# Shaping a nanobody against an M57 metalloprotease

Our target is an M57 family metalloprotease from *Gynurincola endophyticus*, or possibly one domain of it. The site we are looking at is a helical stretch near the end of its chain, together with a second helix and the surrounding loops.

Here is the target: EGDLFISNDHLLQAENYAIQSLNSNEEHYRHVNLVTGLPRVISIRVNASLPASYITATNAAIARYNALGLSLTFTRVTTGGSIVINGVTGTSYLSMSGFPTGGNPYGSIDLNRSYLDTWASNTVVSVITHAIGHCIGFHHTDYYSATACNMDIVSGPSGIPVIIPGIPSSVPSWMNSCISNGMNIPFSVDDVLALNYVY

And here is our starting nanobody: QVKLQESGGGLVQPGGSLRLSCASSVPDFKTFVFGWYRQAPGKQRELVAGIYGETVTKYADSVKGRFTISRDDAKNTVFLQMNSLTTEDTAVYYCNALRVKRYFTLNYWGQGTQVTVSS

Predicted starting complex, target first:
């Protein structure tokens, strides 16, 4: 028995349809701006100046998203690209990205090579997967937490994050703002629910 | 009509094992999050385990390390392997299939299968 829900009241009252987070009081959040024109293929280019390990990590991050059966898919390209991944050095943040505008993903991701050149490969994959999450409209799950690490910077219009109803975050989430070398943060079941909710 | 049919429940001694099966006729099986829930007498239904795809799983703390959720996409079937059972695991176990979108929700429940752990 499937239902079609159109109103915000109905969405809020459907709380028992989601798999509840067992040990988390964090939430999934989205930006008001999302990628539109679904189904959609989003091209990602890794700047040629980056070491080949970043190409490998980007391909792995793309594979994580493409395994989910979303209305978005990603493909790596060598010219152009809707999202361009760049390297920076000497910044205080691990990565920089932004939120969608005009129905398009944010166009760039800066990765701090001072750290990431030597970090574990699965950690770099997780950082890229996280940054792509912002580019398609997801906020940090720990946005309101006093203990948020804010390891990355997100550009774009200000605005209160929009809660994704009935899908609290389990720990860890791919959109948590905390990560350290050696960690691997694949999508959780709750992350998959949030991604499928939006896309 | 979509159906979820659980099987494999029964009576088992403490320390024993059971394997539950959930045969599913949901359309587009791979797009659903499947879950096993349980409800003991006088208690609320609680999540035991959830799965999406082959490897994205979650478990209740009370069953972690003892229970394993899995799926066979060719047979449209989800499984719950339950090891090291205790009397606290006695409950009716329900299969759930969930797909949530902004504009609709598909949420299916099975009828349940009884698991009883007693000496």
């Amino acid at each position: 028995e499937g239902d079609l829900f159109i109103s915000n009241d109905h969405l809020l009252q459907a709380e028992n349809y989601a798999i509840q987070s067992l040990n988390s009081n964090e939430e999934h959040y989205r930006h008001v701006n999302l990628v539109t024109g679904l189904p959609r293929v989003i091209s990602i280019r890794v700047n040629a100046s980056l070491p080949a390990s970043y190409i490998t990590a980007t391909n792995a991050a793309i594979a994580r998203y493409n395994a989910l059966g979303l209305s978005l898919t990603f493909t790596r390209v060598t010219t152009g690209g809707s999202i361009v991944i760049n390297g920076v050095t000497g910044t205080s943040y691990l990565s920089m990205s932004g939120f969608p505008t005009g129905g398009n993903p944010y166009g760039s991701i800066d990765l701090n090579r001072s750290y990431l050149d030597t970090w574990a490969s699965n950690t770099v994959v997780s950082v890229i997967t996280h940054a792509i999450g912002h580019c398609i409209g997801f906020h940090h799950t720990d946005y309101y937490s006093a203990t948020a690490c804010n390891m990355d910077i997100v550009s774009g219009p200000s605005g209160i994050p929009v809660i994704i109803p009935g899908i609290p975050s389990s720990v860890p989430s791919w959109m948590n703002s905390c990560i350290s070398n050696g960690m691997n943060i694949p999508f959780s079941v709750d992350d998959v629910l949030a991604l499928n909710y939006v896309y | 009509q979509v159906k979820l049919q659980e099987s494999g429940g029964g009576l088992v001694q403490p320390g024993g094992s059971l394997r539950l099966s959930c045969a599913s006729s949901v359309p587009d099986f791979k797009t659903f999050v499947f879950g096993w829930y349980r409800q003991a007498p006088g208690k609320q239904r609680e999540l035991v385990a959830g799965i999406y795809g082959e490897t994205v799983t979650k478990y209740a703390d009370s069953v972690k390390g003892r229970f394993t959720i899995s799926r066979d996409d060719a047979k449209n079937t989800v499984f719950l392997q339950m090891n090291s059972l205790t009397t606290e695991d006695t409950a009716v176990y329900y299969c759930n299939a969930l797909r949530v979108k902004r504009y609709f929700t598909l949420n299916y429940w099975g009828q349940g299968t009884q698991v009883t752990v007693s000496s």

Residues are numbered sequentially along each chain, not by an antibody scheme. All the structures and outcomes that follow are computed; none is measured. Each trial makes substitutions in the best design so far, which we call the parent.

## Trial 1: Val100Leu and Lys101His

We begin in CDR3, the third binding loop, where Val100Leu with Lys101His comes out about level by the score. Leucine keeps valine's contact with target Tyr197, adds a backbone hydrogen bond to it, and reaches target Ile167. Histidine, however, loses lysine's hydrogen bond to the backbone of target Asn196. Gain and loss may cancel, and we keep the parent.

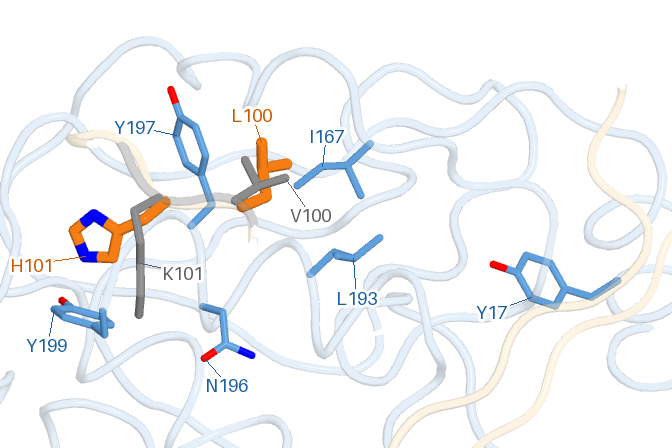
Val100Leu and Lys101His, with old side chains in gray, new ones in orange, and target residues including Ile167, Asn196 and Tyr197 in blue. Each close-up shows one of several predicted models, with close polar atoms joined by dashes; the description keeps to bonds found in a majority of the models.

## Trial 2: Tyr103Gly and Thr105Arg

Further along CDR3, Tyr103Gly with Thr105Arg is superior by the score, and both carry forward. Position 103 gives up a backbone hydrogen bond with target Phe5, and the nanobody repositions. Where threonine only grazed Phe5, arginine hydrogen-bonds with target His10 and the backbone of Pro165. Binder Lys101 also trades target Asn196 for Gly69 and Ser71. Glycine's flexibility and arginine's reach may both help, but we cannot separate them.

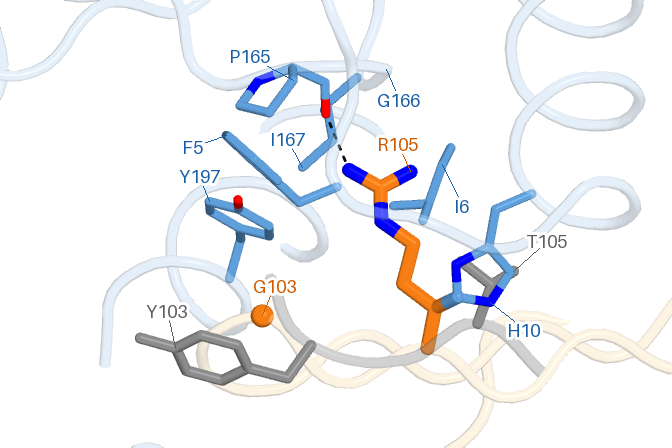
Tyr103Gly and Thr105Arg, with target Phe5, His10, Pro165 and Tyr197.

## Trial 3: Leu98Arg

Leu98Arg, also in CDR3, is far inferior by the score, so leucine stays. In the parent it rests against target Leu193, one hydrocarbon side chain on another. The variant cannot be placed reliably on the target, so we have no new contacts to read. A plausible explanation is the cost of burying a charge against leucine.

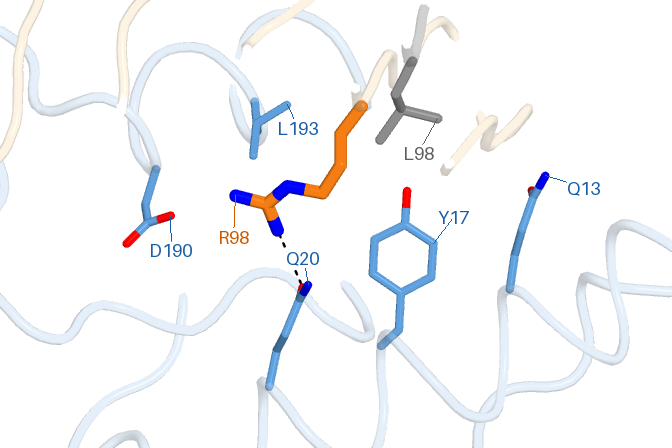
Leu98Arg, with target Tyr17, Asp190 and Leu193.

## Trial 4: Val56Trp

Now to CDR2, where Val56Trp proves inferior by a wide margin and is dropped. The parent's valine sits against target Ser188 and Val189, where a loop runs into the helix. With tryptophan, no dependable arrangement of the complex emerges. Its double ring may simply need more room than this spot offers.

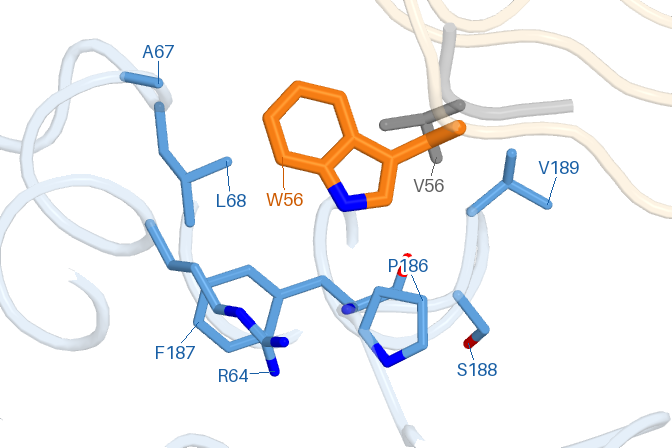
Val56Trp, with target Phe187, Ser188 and Val189.

## Trial 5: Val100His

Back in CDR3, Val100His is far inferior by the score, and the parent stands. Valine here lies against target Leu193 and Tyr197, while the histidine variant's position is too uncertain to interpret. We can infer that a polar ring is a poor partner for this largely hydrophobic face of the helix.

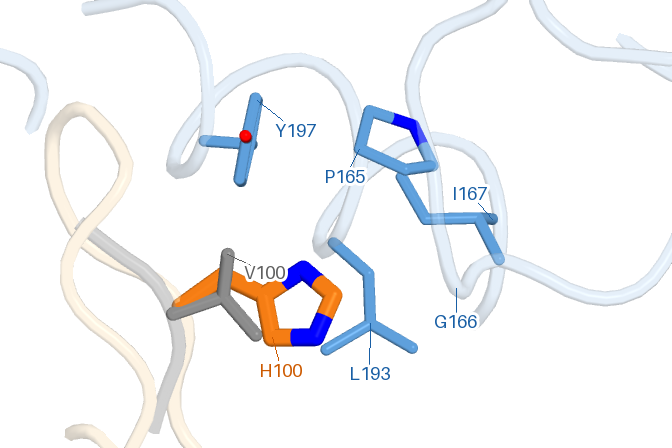
Val100His, with target Ile167, Leu193 and Tyr197.

## Trial 6: Val100Tyr

At the same position, Val100Tyr is inferior by the score and is set aside. Tyrosine retains target Leu193 and Tyr197, and adds contact with Ile167 and a hydrogen bond to the backbone of Gly166. But the nanobody moves, and its Arg105 loses the bond to target Pro165. Accommodating the ring may cost more than its new contacts return.

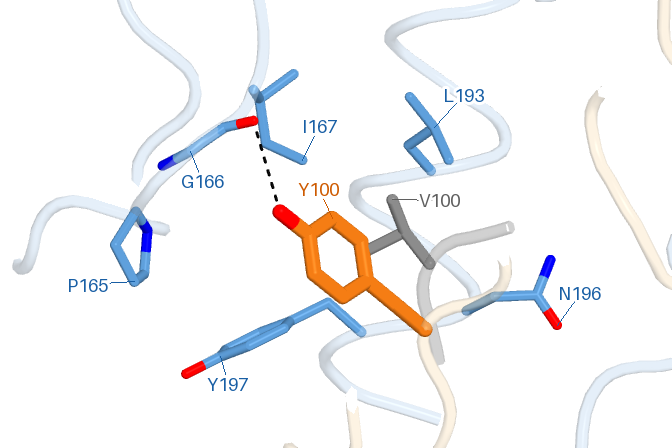
Val100Tyr, with target Gly166, Ile167, Leu193 and Tyr197.

## Trial 7: Asn107Tyr

Asn107Tyr, near the end of CDR3, leaves the score essentially unchanged, so we keep asparagine. It touches target Gln13, whereas tyrosine only brushes Glu15. As the complex readjusts, binder Tyr37 engages target Tyr17 and binder Arg105 meets target Tyr197. Notice that these added contacts bring no net advantage.

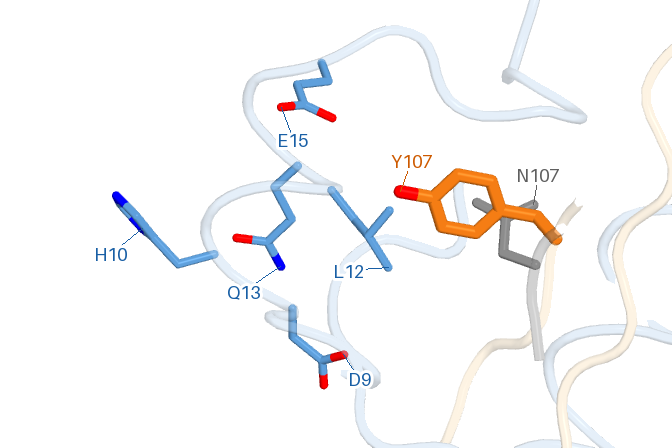
Asn107Tyr, with target Gln13 and Glu15.

## Trial 8: Gly53Ile

In CDR2, Gly53Ile gives a design that is superior by the score, and it becomes the parent. Glycine had no lasting contact, but isoleucine reaches target Ala67 on the second helix. Binder Val56 also gains target Val192, although binder Lys101 loses its bonds to target Gly69 and Ser71. The wider hydrophobic contact seems to outweigh that loss.

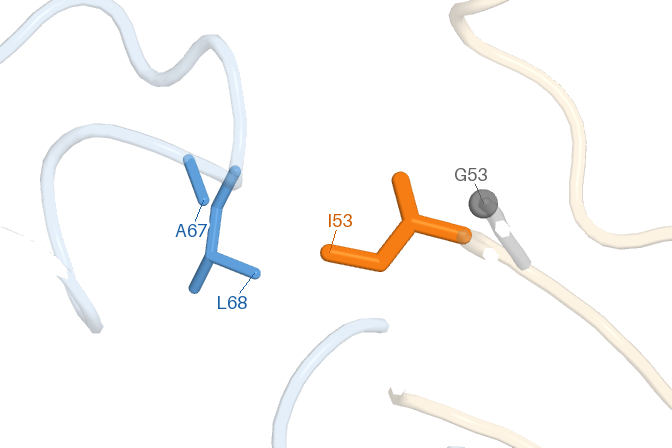
Gly53Ile, with target Ala67 and Leu68.

## Trial 9: Val100Glu and Arg102Leu

The CDR3 pair Val100Glu and Arg102Leu is inferior by the score, and neither is kept. Glutamate touches target Ile167 and Leu193 as well as valine's partner, Tyr197. Leucine preserves arginine's backbone bond with target Tyr197, adds one with Asn196, and meets Tyr199. A charge among hydrophobic side chains could explain the result, though losing arginine may matter too.

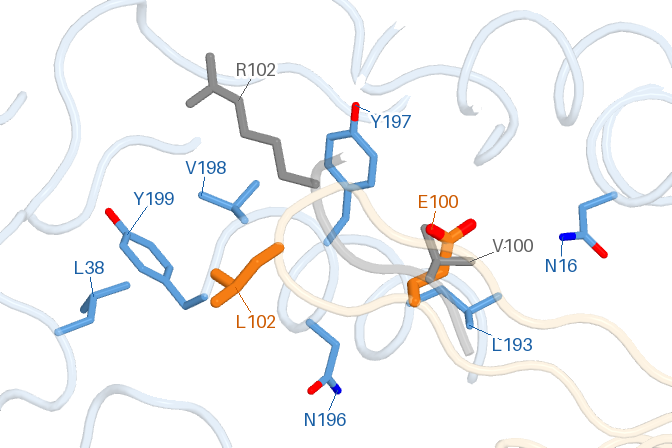
Val100Glu and Arg102Leu, with target Leu193, Asn196, Tyr197 and Tyr199.

## Trial 10: Lys58Arg and Phe104Arg

Lys58Arg in CDR2 comes with Phe104Arg in CDR3. By the score the pair is superior, and we adopt both. Arg58 keeps lysine's salt bridge with target Asp190 and its contact with Val189, but loses a hydrogen bond to Ser170. Phe104 only skimmed target Leu12, and Arg104 has no regular partner. The binder resettles, and its Lys101 regains target Ser71. Replacing an apparently exposed hydrophobic ring may help, but neither substitution can take the credit alone.

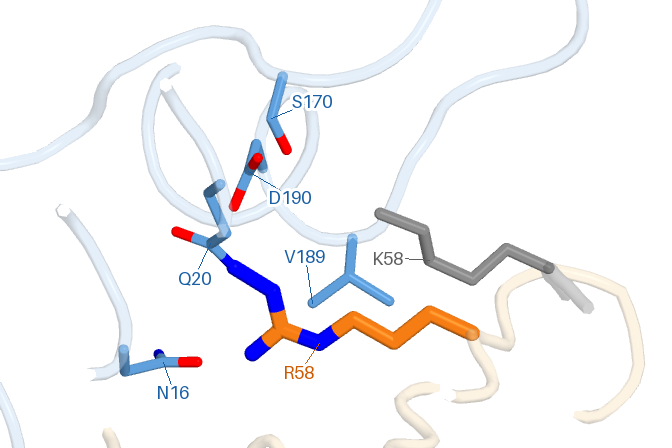
Lys58Arg, with target Ser170, Val189 and Asp190.

## Trial 11: Tyr52Gly and Lys101Ser

Tyr52Gly in CDR2 with Lys101Ser in CDR3 is far inferior by the score, so the parent stays. There, Tyr52 lies against target Leu68 and Val192 and hydrogen-bonds to the Leu68 backbone, while Lys101 bonds to target Ser71 and the backbone of Tyr199. The variant yields no trustworthy complex. Presumably the shorter residues cannot span those distances, though we cannot say which loss matters more.

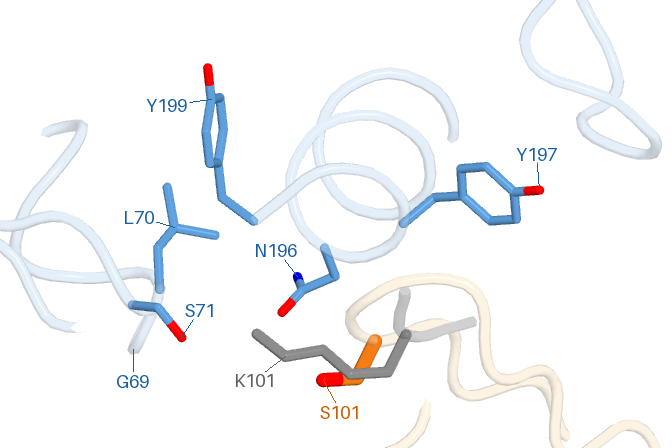
Lys101Ser, with target Ser71 and Tyr199.

## Trial 12: Val56Tyr and Arg102Lys

Next come Val56Tyr in CDR2 and Arg102Lys in CDR3, which are greatly inferior by the score and are discarded. The parent's Val56 nestles among target Ser188, Val189 and Val192, and its Arg102 makes backbone bonds with target Asn196 and Tyr197. The variant's placement is unresolved. Lysine could in principle make those same bonds, so crowding at position 56 is our likelier suspect, as with tryptophan.

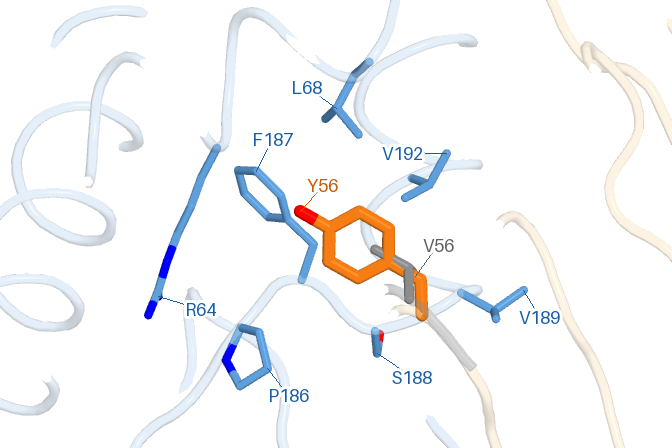
Val56Tyr, with target Ser188, Val189 and Val192.

## Trial 13: Ile53Gly and Arg105Thr

Ile53Gly and Arg105Thr restore two starting residues, and the result is far inferior by the score. Glycine loses target Ala67, and binder Val56 lets go of target Val192. Threonine touches target Phe5 but lacks arginine's bond to the Pro165 backbone. This agrees with our earlier gains without dividing the credit, and we retain Ile53 and Arg105.

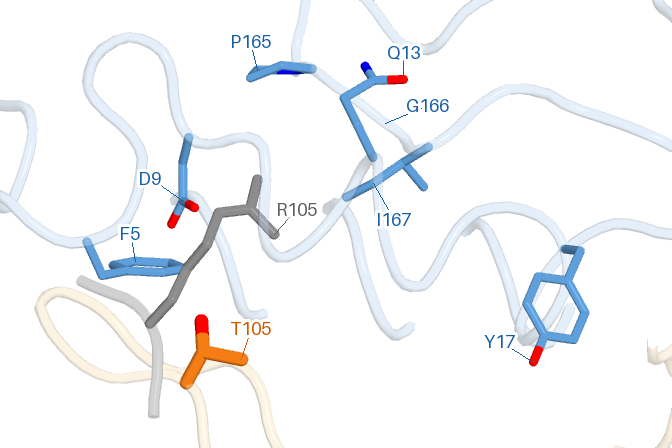
Arg105Thr, with target Phe5 and Pro165.

## Trial 14: Tyr52Arg

On its own, Tyr52Arg in CDR2 is far inferior by the score, so tyrosine remains. Its ring covers target Leu68 and Val192, and it hydrogen-bonds to the Leu68 backbone. We get no reliable placement with arginine, whose flexible, charged side chain probably suits that hydrophobic surface poorly.

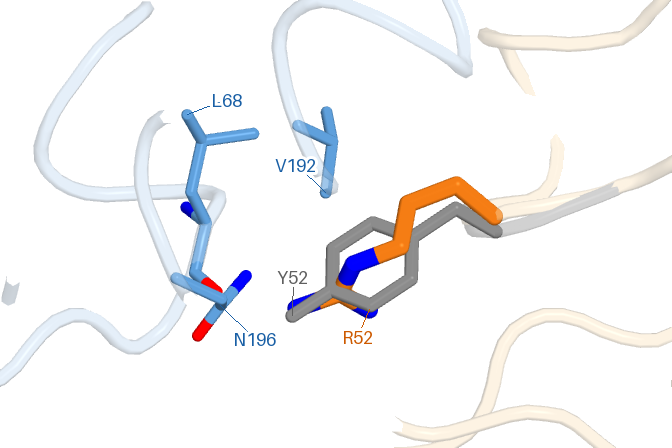
Tyr52Arg, with the variant laid onto the parent's pose, beside target Leu68, Val192 and Asn196.

## Trial 15: Tyr52Trp and Asn107Thr

Tyr52Trp in CDR2 with Asn107Thr in CDR3 is inferior by a large margin, and we keep neither. Tryptophan holds on to target Val192 but loses both interactions with Leu68, and binder Val56 slips off Val192 as the nanobody moves. Threonine gives up only a faint contact with target Gln13. That points toward position 52, where being aromatic is apparently not enough.

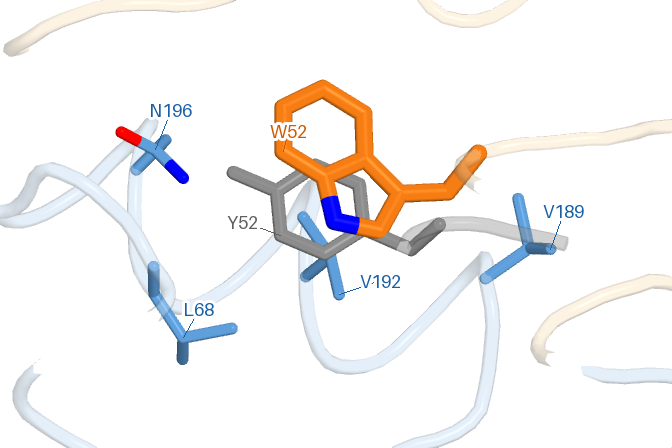
Tyr52Trp, with target Leu68 and Val192.

## Trial 16: Phe34Met

In CDR1, Phe34Met is superior by the score and joins the parent. Neither side chain has a persistent contact with the target, so the contacts do not explain this one. The nanobody does sit differently, and altered packing within its own fold is one possible cause.

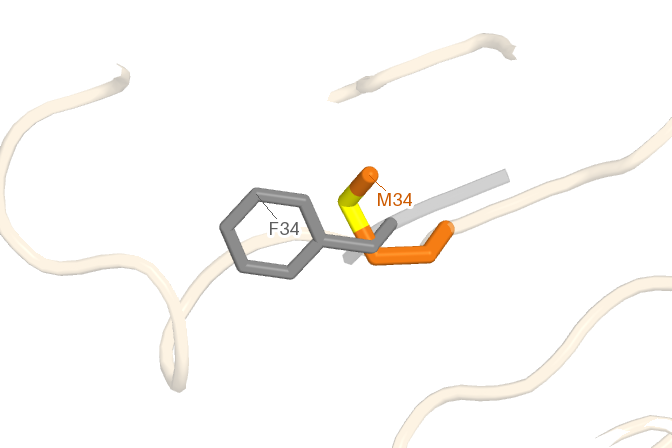
Phe34Met, with no target residue near enough to be drawn.

## Trial 17: Val33Trp

Next door in CDR1, Val33Trp is far inferior by the score, and valine stays. It fits against target Val189 and Leu193, one helical turn apart. The tryptophan variant finds no convincing fit, which suggests that the large ring crowds an already close contact.

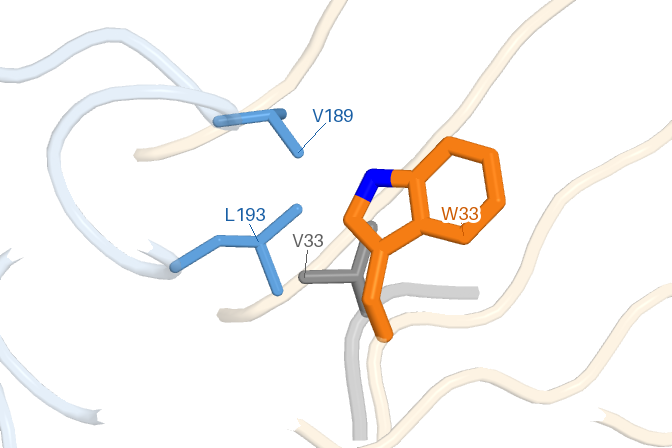
Val33Trp, with target Val189 and Leu193.

## What this target wants from a binder

Our best design is the one from trial 16, far superior to the start by the score and with a confidently predicted interface. It carries Phe34Met, Gly53Ile, Lys58Arg, Tyr103Gly, Phe104Arg and Thr105Arg.

Here is its sequence: QVKLQESGGGLVQPGGSLRLSCASSVPDFKTFVMGWYRQAPGKQRELVAGIYIETVTRYADSVKGRFTISRDDAKNTVFLQMNSLTTEDTAVYYCNALRVKRGRRLNYWGQGTQVTVSS

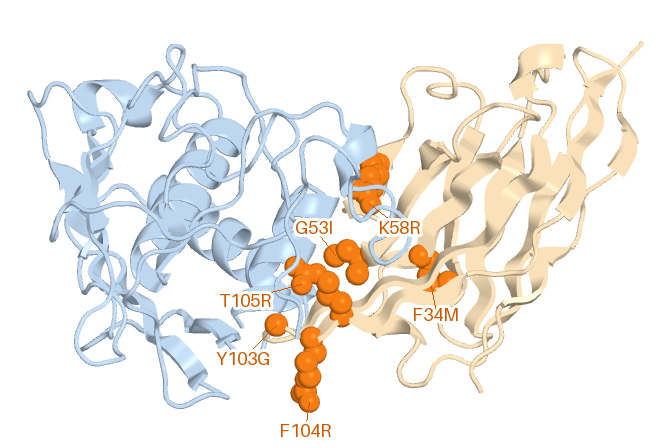
The whole final complex, with the target in pale blue, the binder in pale orange, and side chains that differ from the start as orange spheres.

So what do the predictions favor? At the center, they favor modest aliphatic side chains: binder Val33, Val56, Leu98 and Val100 together cover target Val189, Val192, Leu193 and Tyr197. Beside them, binder Tyr52 offers target Leu68 both a ring and a hydrogen bond, and binder Ile53 extends the patch to target Ala67.

Around that center, they favor long, basic side chains. Binder Arg58 pairs with target Asp190, Lys101 with target Ser71 and Tyr199, and Arg105 with target Pro165. The backbones of binder Arg102 and Gly103 fasten CDR3 to target Tyr197. Methionine is preferred at binder position 34, away from direct contact.

And they tell us what to avoid in the binder: large rings at 33 and 56, arginine at 98, polar or charged residues at 100, and replacing the tyrosine at 52. More contacts alone do not promise stronger predicted binding. The favored designs preserve the close hydrophobic fit and build outward from its edges.